A tyrosine beside a phenylalanine, near the start of a helix, is the landmark of this binding site on an HTH luxR-type domain-containing protein from an unclassified Variovorax. Our binder is an antibody Fv. All structures and outcomes here are computed, and none has been tested experimentally.

Target: MKTELTRRERDVLVLIVKGLNNKQIARELGLSFYTVKNHVGRLFDRINVASRLEAAVWYMQEGNTP

Starting design: VH: QVQLQESGPGLVKPSETLSLTCTVSGGSDDLERVLFGWIRQPPGKGLEWIGSIDASGFTSYNPSLKSRVTISVDTSKNQFSLKMNSMTAADTAVYYCARDDDDDDDDEEGEGSVYFQYWGQGTLVTVSS VL: QSALTQPPSVSGAPGQRVAISCTGSSANTRVPKIIHWYQQLPRTAPKLLIYGNNKRPSGVPDRFSGSQSGTSASLVITGLQPEDEADYFCQSLVRSLFILVFGTGTKVTVL

Here is the predicted structure of the unmutated complex.
């Protein structure tokens, strides 16, 4: 496993995989909308994806790596 | 019908601190998805983003200016402010405040961006002895 | 830091078509996925002209259009009018850093 996510980045990723948008993620995590928008951008950069769909694929591939 | 108005001194001495305030009128009461920004433009030159802030205190700054810039918001007064330390002649510019009301077609949030629909008229700040 | 490069000036006669490019700062640099455009008439504040690559705010004539091709973004003005003489800036968000970047600016002259 080459990519290590912070706890906050992992929390955001899990909610993305569940289909929540940034407003819903902000409500769920008790963060402002723009704080979530910034976390999503950082997450996508760290795992090298460009969309929420690609992030979900990455998440499932990560779960398949021993 | 959102209106923004910059206020502050037009003349600042070198090494001193610039302090500007933007007063916001009109618009909706829902500031959750509103981002405020400061942008400057030296005479005859291009636009330079200084930084942005939202109602909750989220901030982001231009890395080249970050060490000497502070942006703050006072929602009770409908104002947000810019302080910039250690002013030099290179900081002479028109300073604009601006506002982004995030578009609520937000199901494409991974592809969303920030752009300013509303701008103040700008205020010229001259740095001179 | 990312920079967005535009030609310093373009010109056209009334009724003609002009195009303004917005490209990354280094060779082979892709432009950001989403580009916005502002018009700045002489001695006025910038005004949002195009957002989300190709969308026009209410009140912007359909002779203004935008596009993005991955290596370049473009603002096109068809049917050029004297009142289109202005400076034009592209702008993007560096999403992973939450940094806003303006293009270098293009002066459009109507001949």
């Amino acid at each position: 496993m080459k990519t290590e996510l912070t706890r906050r980045e992992r929390d955001v990723l899990v909610l993305i995989v569940k289909g929540l948008n940034n407003k819903q993620i902000a409500r769920e995590l008790g963060l402002s909308f723009y704080t979530v928008k910034n976390h999503v951008g950082r997450l996508f950069d760290r795992i090298n994806v460009a969309s929420r769909l690609e992030a979900a694929v990455w998440y499932m591939q990560e779960g398949n790596t021993p | 019908q959102v209106q923004l108005q910059e206020s502050g001194p037009g003349l600042v001495k070198p090494s001193e601190t610039l302090s500007l305030t933007c007063t916001v009128s009109g618009g909706s009461d829902d500031l959750e998805r509103v981002l405020f920004g400061w942008i400057r433009q030296p005479p005859g030159k291009g636009l330079e983003w200084i930084g942005s802030i939202d109602a909750s205190g989220f901030t982001s700054y231009n890395p080249s200016l970050k060490s000497r810039v502070t942006i703050s918001v006072d929602t009770s007064k409908n104002q947000f402010s810019l302080k910039m330390n250690s002013m030099t002649a290179a900081d002479t510019a028109v300073y604009y405040c601006a506002r982004d009301d995030d578009d609520d077609d937000d199901d494409e949030e991974g592809e969303g961006s920030v752009y300013f629909q509303y701008w103040g008229q700008g205020t010229l700040v001259t740095v001179s002895s | 830091q990312s920079a967005l490069t535009q030609p310093p000036s373009v010109s056209g006669a009334p009724g003609q078509r002009v195009a303004i490019s917005c490209t990354g700062s280094s060779a082979n640099t892709r432009v950001p996925k989403i580009i916005h455009w502002y018009q700045q008439l002489p001695r006025t504040a910038p005004k949002l002209l195009i957002y989300g690559n190709n969308k026009r705010p209410s009140g912007v004539p359909d002779r203004f259009s935008g596009s993005q091709s991955g290596t370049s973004a473009s603002l096109v003005i068809t049917g050029l009018q004297p009142e289109d003489e202005a400076d034009y800036f592209c702008q993007s968000l560096v999403r992973s850093l939450f940094i806003l970047v303006f293009g270098t600016g293009t002066k459009v002259t109507v001949l």

Binder residues carry H: for the heavy chain or L: for the light chain, numbered sequentially along each; unprefixed residues belong to the target. At the outset, H:Leu35, H:Asp54, H:Phe58 and L:Phe98 gather around that tyrosine, Tyr34, while H:Ser56 hydrogen-bonds to Ser32 and H:Asp102 forms a salt bridge with Lys37. Each trial alters the parent sequence, meaning the best design so far.

## Trial 1: Two aspartates

With H:Asp54Trp and H:Asp106Ser, predicted binding suffers greatly. In the parent sequence, H:Asp54 in CDR-H2 rests against Tyr34, while H:Asp106 in CDR-H3 has no lasting contact. The variant cannot be placed reliably on the target. A bulky indole may crowd Tyr34, although the two changes cannot be separated.

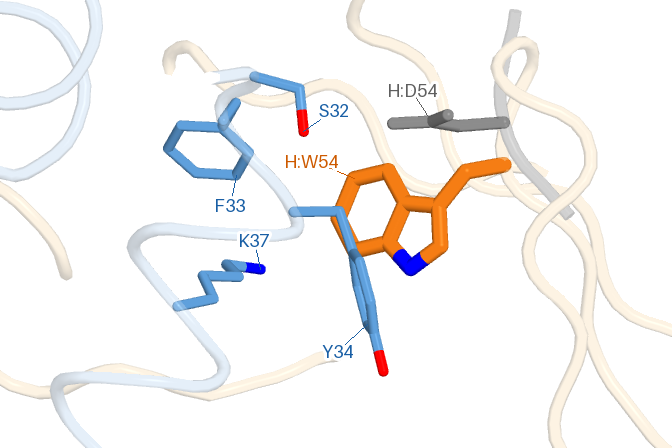
H:Asp54Trp near Ser32, Phe33, Tyr34 and Lys37, with the old side chain gray, the new one orange and target residues blue. Dashes in these pictures mark polar contacts in a single prediction; some don't hold up in repeat predictions, and the text doesn't count them.

## Trial 2: Removing opposite charges

Next come H:Arg33Leu and H:Glu109Gln, and computed affinity is roughly maintained. Leucine in CDR-H1 removes a positive charge near Lys23, keeping the contact with Phe33 and the backbone hydrogen bond to Tyr34. Glutamine in CDR-H3 gives up the glutamate's hydrogen bonds to Asn22 and only grazes Ala50 and Ser51. A gain may offset a loss, or both may matter little. The parent sequence stays.

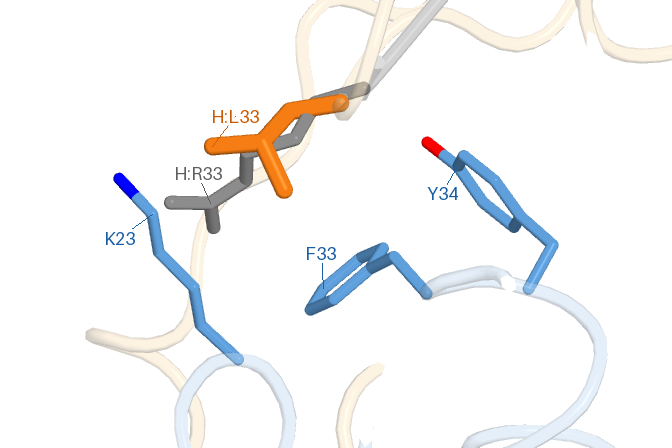
H:Arg33Leu beside Lys23, Phe33 and Tyr34.

## Trial 3: An isomer and two tryptophans

Carrying H:Leu35Ile, H:Gly112Trp and H:Val114Trp, the antibody is predicted to be a far weaker binder. H:Leu35 in CDR-H1 originally lies against Tyr34; both CDR-H3 residues brush Lys37, and H:Val114 also skims Tyr34. No dependable complex emerges. Two large rings so close to the helix could cause crowding, as could isoleucine's different branching.

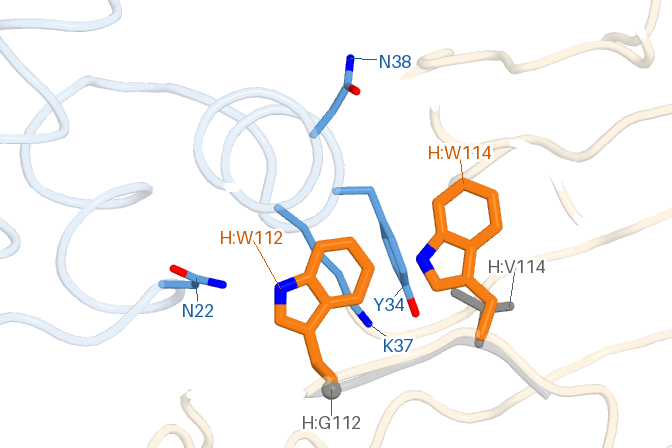
H:Gly112Trp and H:Val114Trp laid onto the earlier pose, near Asn22, Tyr34, Lys37 and Asn38.

## Trial 4: Leucine and glycine in CDR-H3

For H:Glu109Leu with H:Ser113Gly, the prediction is essentially no change in binding. Leucine loses the contacts with Asn21 and Asn22, but glycine preserves the hydrogen bond to Lys37, which uses the binder's backbone and needs no side chain. L:Ser96 gains backbone hydrogen bonds to Arg42 and Asp45, perhaps compensating. Neither change is kept.

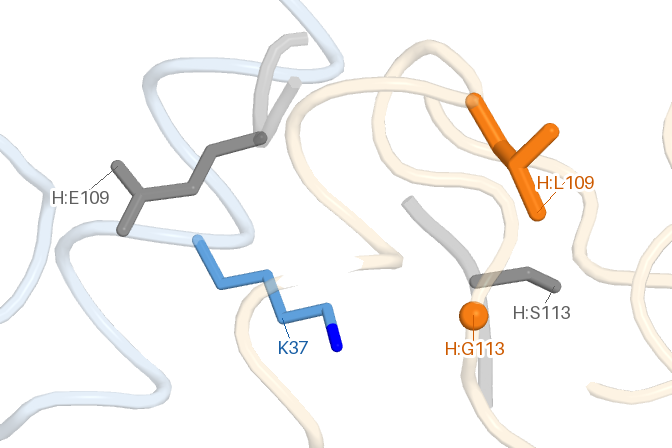
H:Glu109Leu and H:Ser113Gly with Lys37, the old binder laid onto the new pose.

## Trial 5: Two isoleucines

The variant with H:Gly110Ile and H:Ser113Ile holds its modelled affinity about level. H:Ile110 loses the glycine's faint contacts with Phe44, Ala50 and Arg52, while H:Ile113 retains the backbone bond to Lys37. That bond has now survived both removing and enlarging the side chain. We keep the parent sequence.

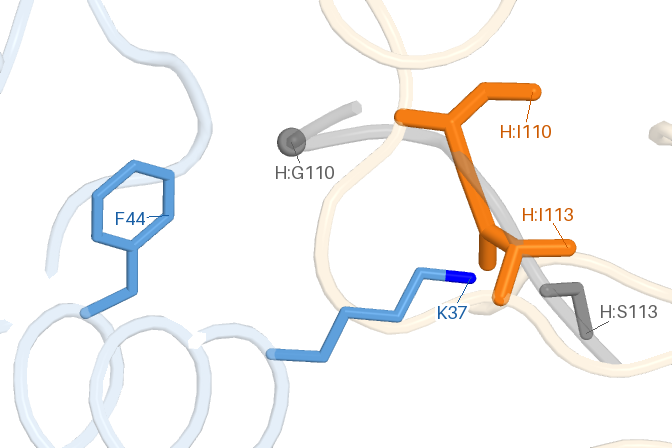
H:Gly110Ile and H:Ser113Ile with Lys37 and Phe44.

## Trial 6: Changes across the heavy-chain loops

The predicted effect of H:Val34Asn, H:Asp54Glu and H:Ser113Tyr is detrimental. Beforehand, H:Val34 grazes Tyr34, H:Asp54 sits against it and H:Ser113 bonds to Lys37; afterwards, the binder's position is uncertain. Glutamate preserves the charge at H:54, so length may matter there, but either companion change could be responsible.

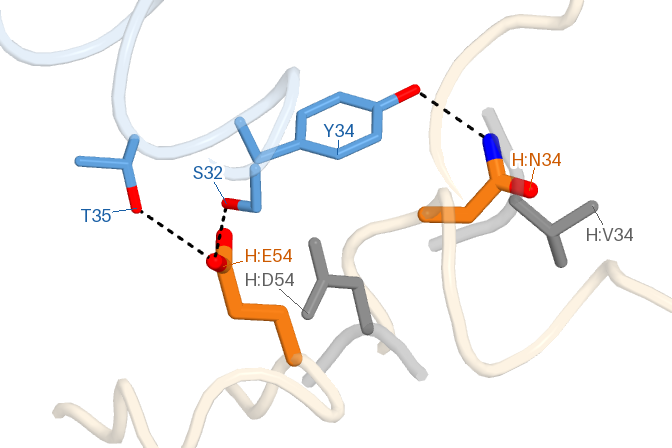
H:Asp54Glu and H:Val34Asn near Ser32, Tyr34 and Thr35.

## Trial 7: Asparagine, valine and serine

With H:Arg33Asn, H:Gly112Val and L:Leu97Ser, predicted binding improves. Asparagine removes the like charge near Lys23 while preserving the Phe33 contact and backbone bond to Tyr34. Valine settles against Lys37 and Val40, where glycine only brushed Lys37. L:Ser97 in CDR-L3 lightly meets Asn38, which leucine did not, and H:Asp100 gains a backbone hydrogen bond to Tyr34.

Less repulsion and a modest hydrophobic contact are plausible reasons, though removing the arginine brought no net gain in trial 2. All three changes enter the parent sequence.

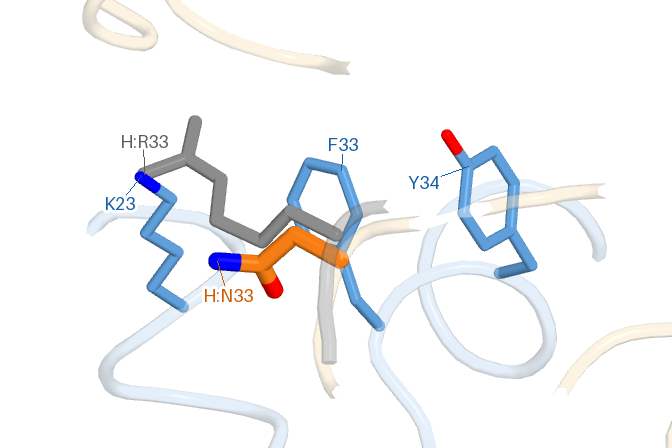
H:Arg33Asn beside Lys23, Phe33 and Tyr34.

## Trial 8: A longer acid and a proline

We try H:Asp102Glu and H:Glu109Pro, and expected affinity is about the same. The longer acid keeps the Phe33 contact and reaches Lys23 for a salt bridge. Proline loses the backbone hydrogen bond that H:Glu109 makes with Arg52 in this parent sequence. H:Asn33 also leaves Phe33, and L:Lys33 leaves Ala50. A new salt bridge need not mean a net gain, and the pair is set aside.

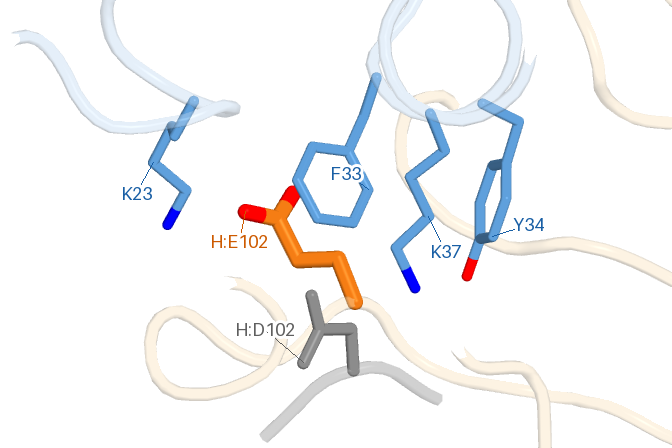
H:Asp102Glu among Lys23, Phe33, Tyr34 and Lys37.

## Trial 9: Hydroxyls for acids

Carrying H:Glu32Thr and H:Asp54Ser, the design is predicted to bind far more weakly and has no well-defined placement. H:Glu32 in CDR-H1 only skims Phe33 in the parent sequence, whereas H:Asp54 hydrogen-bonds to Ser32 as well as contacting Tyr34. Trouble has now accompanied larger and smaller replacements at H:54, suggesting a need for aspartate's particular shape and charge.

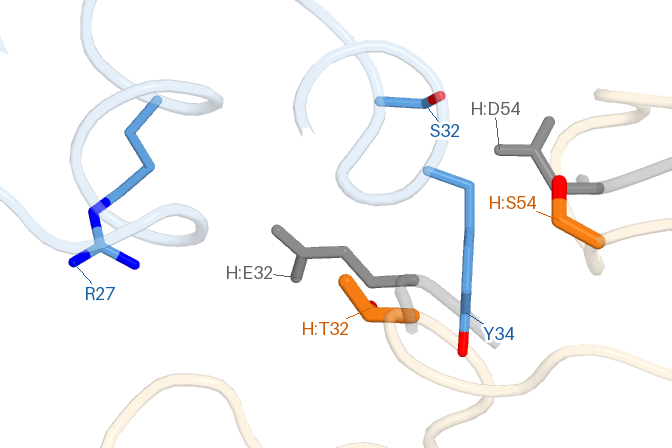
H:Asp54Ser and H:Glu32Thr near Arg27, Ser32 and Tyr34.

## Trial 10: Beside Phe33 and Asn38

For H:Asp102Ile with L:Phe98Tyr, the forecast is a large decrease in binding. The original residues lie against Phe33 and Asn38 respectively, and the variant finds no reliable fit. Isoleucine removes an acid near Lys23 and Lys37, while tyrosine adds a hydroxyl that needs room and a partner. Either could be costly.

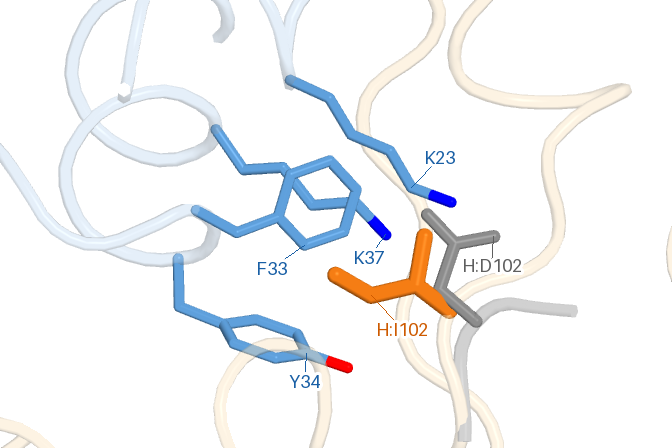
H:Asp102Ile laid onto the earlier pose, among Lys23, Phe33, Tyr34 and Lys37.

## Trial 11: Adding opposite charges

The variant with H:Gln117Glu and L:Asn28Lys gains predicted affinity. Neither position, in CDR-H3 and CDR-L1 respectively, steadily contacts the target before or after. Elsewhere, H:Asn33 comes to rest against Lys23 and H:Asp102 leaves Phe33. These contacts do not explain the improvement. Both changes are carried forward.

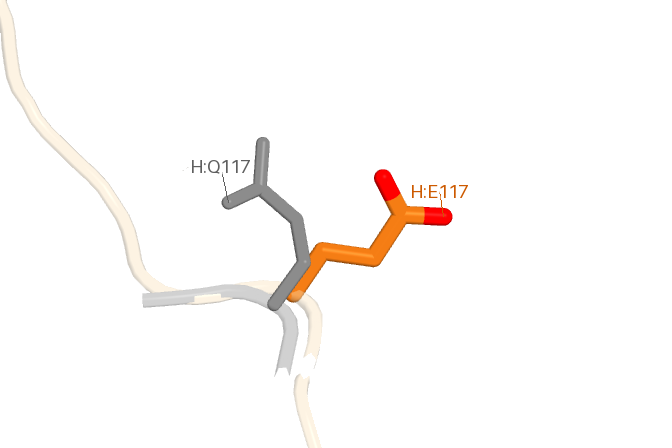
H:Gln117Glu, with no target residue close enough to draw.

## Trial 12: Smaller side chains

The computed effect of H:Leu35Val, H:Asp103Ser and L:Phe98Leu is strongly detrimental, leaving the complex unresolved. In the parent sequence these positions meet Tyr34, Phe33 (faintly) and Asn38 respectively. Shrinking the two hydrophobic residues may leave gaps against the helix. Both have now been altered in separate, heavily penalized variants, though never alone.

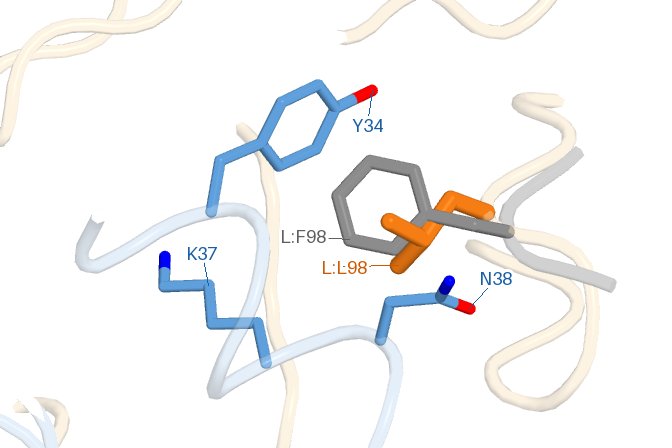
L:Phe98Leu near Tyr34, Lys37 and Asn38.

## Trial 13: Polar groups in CDR-H2 and CDR-H3

With H:Phe58Tyr, H:Asp104Thr and H:Asp106Gln, modelled binding suffers badly. Tyrosine hydrogen-bonds to Asn38 and Arg42 but loses phenylalanine's contacts with Tyr34 and Thr35. H:Thr104 grazes Lys23 and Phe33 as before. H:Gln106 forfeits the aspartate's hydrogen bond to Asn22 and salt bridge with Lys37.

New bonds appear elsewhere, including H:Asp54 to Thr35, but those from H:Asn33 to Tyr34 and H:Ser56 to Ser32 vanish. The new arrangement apparently cannot repay what it displaces.

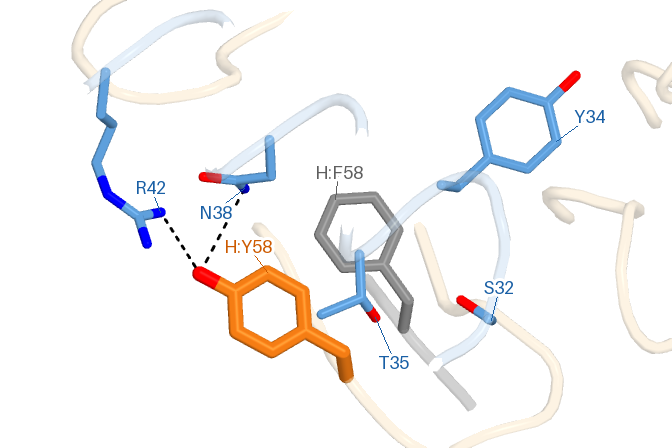
H:Phe58Tyr among Ser32, Tyr34, Thr35, Asn38 and Arg42.

## Trial 14: The edge of the interface

We apply H:Asp107Asn, H:Gly110Phe and L:Ser97Asp, and predicted affinity worsens. H:Asn107 loses a light contact with Arg52, and H:Phe110 loses the glycine's slight contacts with Val40, Phe44, Ala50 and Arg52. L:Asp97 brushes Arg42 instead of Asn38, and H:Asn33 parts from Lys23. As with isoleucine earlier, a hydrophobic side chain at H:110 finds no steady partner; the cause of the decline remains unclear.

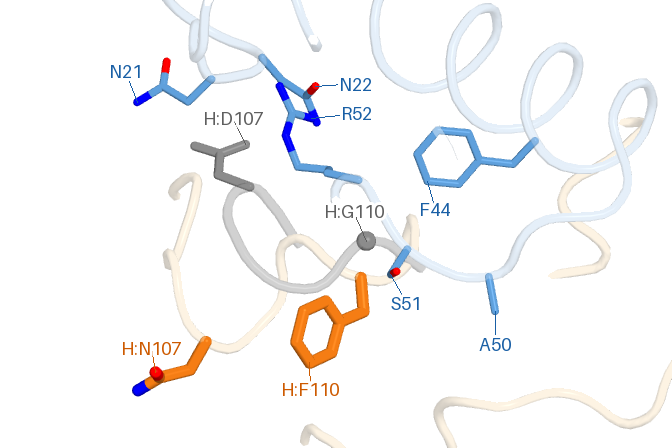
H:Gly110Phe and H:Asp107Asn near Asn21, Asn22, Phe44, Ala50, Ser51 and Arg52.

## Trial 15: Two positions in CDR-L1

Carrying L:Val31Thr and L:Lys33Ile, the antibody is predicted to be a stronger binder. Threonine just reaches Asp45, where valine had no contact, and isoleucine gives up the lysine's contact with Ala50. More telling are the neighbors: L:Lys28, introduced in trial 11, now forms a salt bridge with Asp45 and a hydrogen bond to its backbone, while L:Arg30 meets Asn48. The pair may help by repositioning the loop, and it joins the parent sequence.

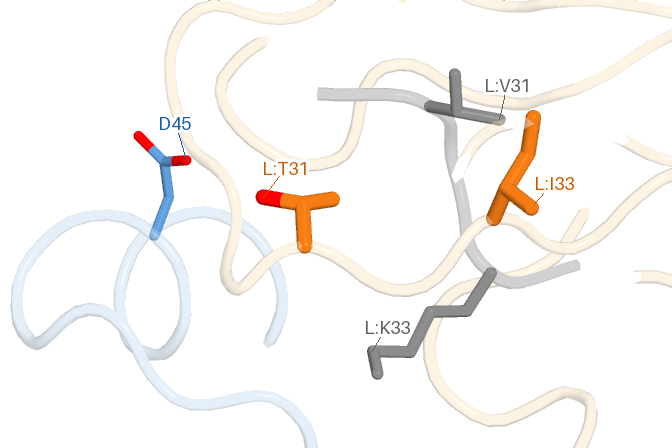
L:Val31Thr and L:Lys33Ile with Asp45, the old binder laid onto the new pose.

## Trial 16: Three aspartates

For H:Asp54Tyr, H:Asp104Gly and H:Asp107Phe, the prediction is a steep decrease in binding, with no trustworthy placement. In the parent sequence H:Asp54 engages Ser32 and Tyr34, H:Asp107 hydrogen-bonds to Asn21, and H:Asp104 has no steady partner. Aromatic rings probably substitute poorly for these short hydrogen-bond acceptors.

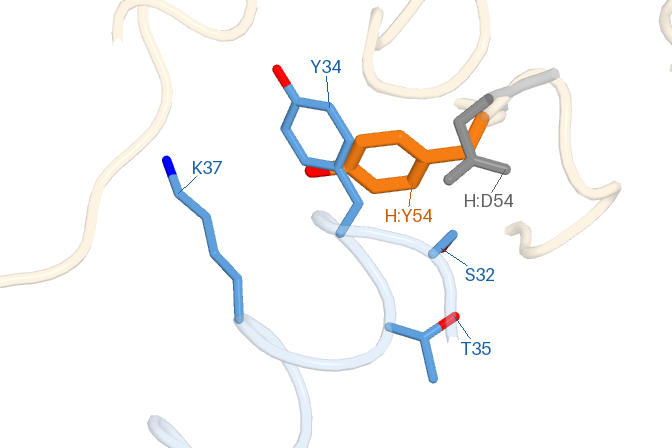
H:Asp54Tyr laid onto the earlier pose, near Ser32, Tyr34, Thr35 and Lys37.

## Trial 17: Two positions in CDR-H2

The variant with H:Ser56Lys and H:Phe58Tyr drops sharply in computed affinity. Lysine still touches Ser32 but loses the serine's hydrogen bond. Tyrosine keeps the contacts with Tyr34 and Asn38 and adds Thr35, yet H:Asp100 leaves Tyr34 and L:Arg95 loses its hold on Phe44 and Asp45. Both variants containing H:Tyr58 lose the bond from H:56 to Ser32, so we cannot tell whether that loss or the tyrosine itself matters more.

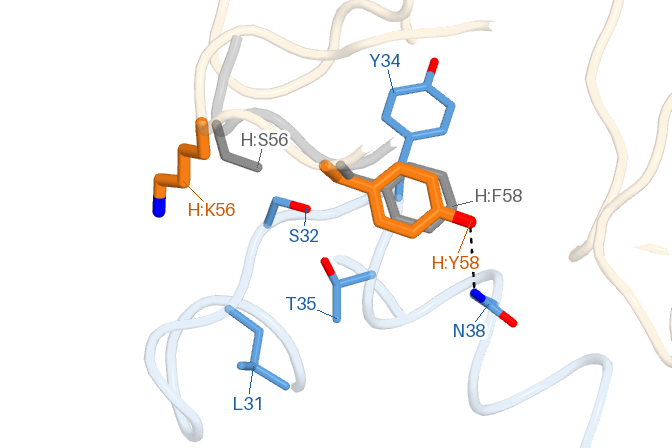
H:Phe58Tyr and H:Ser56Lys near Leu31, Ser32, Tyr34, Thr35 and Asn38.

## What the target asks of a binder

The best design comes from trial 15 and is predicted to bind far better than the start, with a confidently modelled interface. It carries H:Arg33Asn, H:Gly112Val, H:Gln117Glu, L:Asn28Lys, L:Val31Thr, L:Lys33Ile and L:Leu97Ser.

Final design: VH: QVQLQESGPGLVKPSETLSLTCTVSGGSDDLENVLFGWIRQPPGKGLEWIGSIDASGFTSYNPSLKSRVTISVDTSKNQFSLKMNSMTAADTAVYYCARDDDDDDDDEEGEVSVYFEYWGQGTLVTVSS VL: QSALTQPPSVSGAPGQRVAISCTGSSAKTRTPIIIHWYQQLPRTAPKLLIYGNNKRPSGVPDRFSGSQSGTSASLVITGLQPEDEADYFCQSLVRSSFILVFGTGTKVTVL

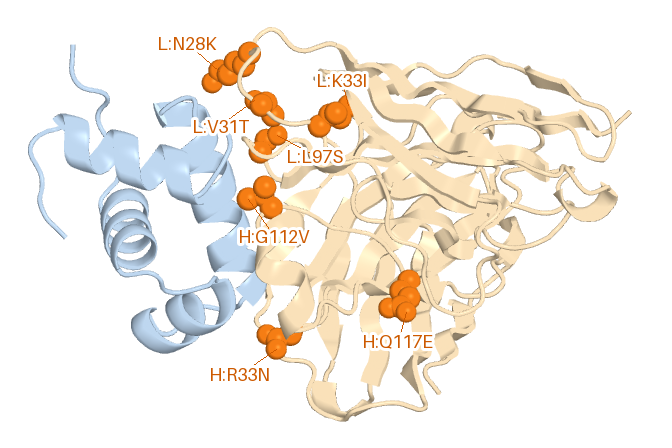
The final complex, with the target pale blue, the binder pale orange and side chains that differ from the start as orange spheres.

Since every trial combines changes, preferences at individual positions are inferences. The predictions favor keeping Tyr34 surrounded by H:Leu35, H:Phe58, H:Asp54 and H:Asp100, with L:Phe98 against Lys37 and Asn38. Ser32 suits the short polar side chains of H:Asp54 and H:Ser56.

They also favor matching charges locally: neutral H:Asn33 near Lys23, acidic H:Asp102 toward Lys37, and basic L:Lys28 and L:Arg30 toward Asp45 and Glu54. A small hydrophobic residue at H:112 meets Val40, H:Asp107 bonds to Asn21, and L:Arg95 lies along the stretch from Gly41 to Asp45. H:109 accepts varied side chains, and H:113, which bonds through its backbone, tolerates glycine or isoleucine.

The predictions argue against replacing H:Asp54, reshaping H:Leu35, substituting either H:Phe58 or L:Phe98, crowding H:112 and H:114 with large rings, and sacrificing the hydrogen bonds to Ser32.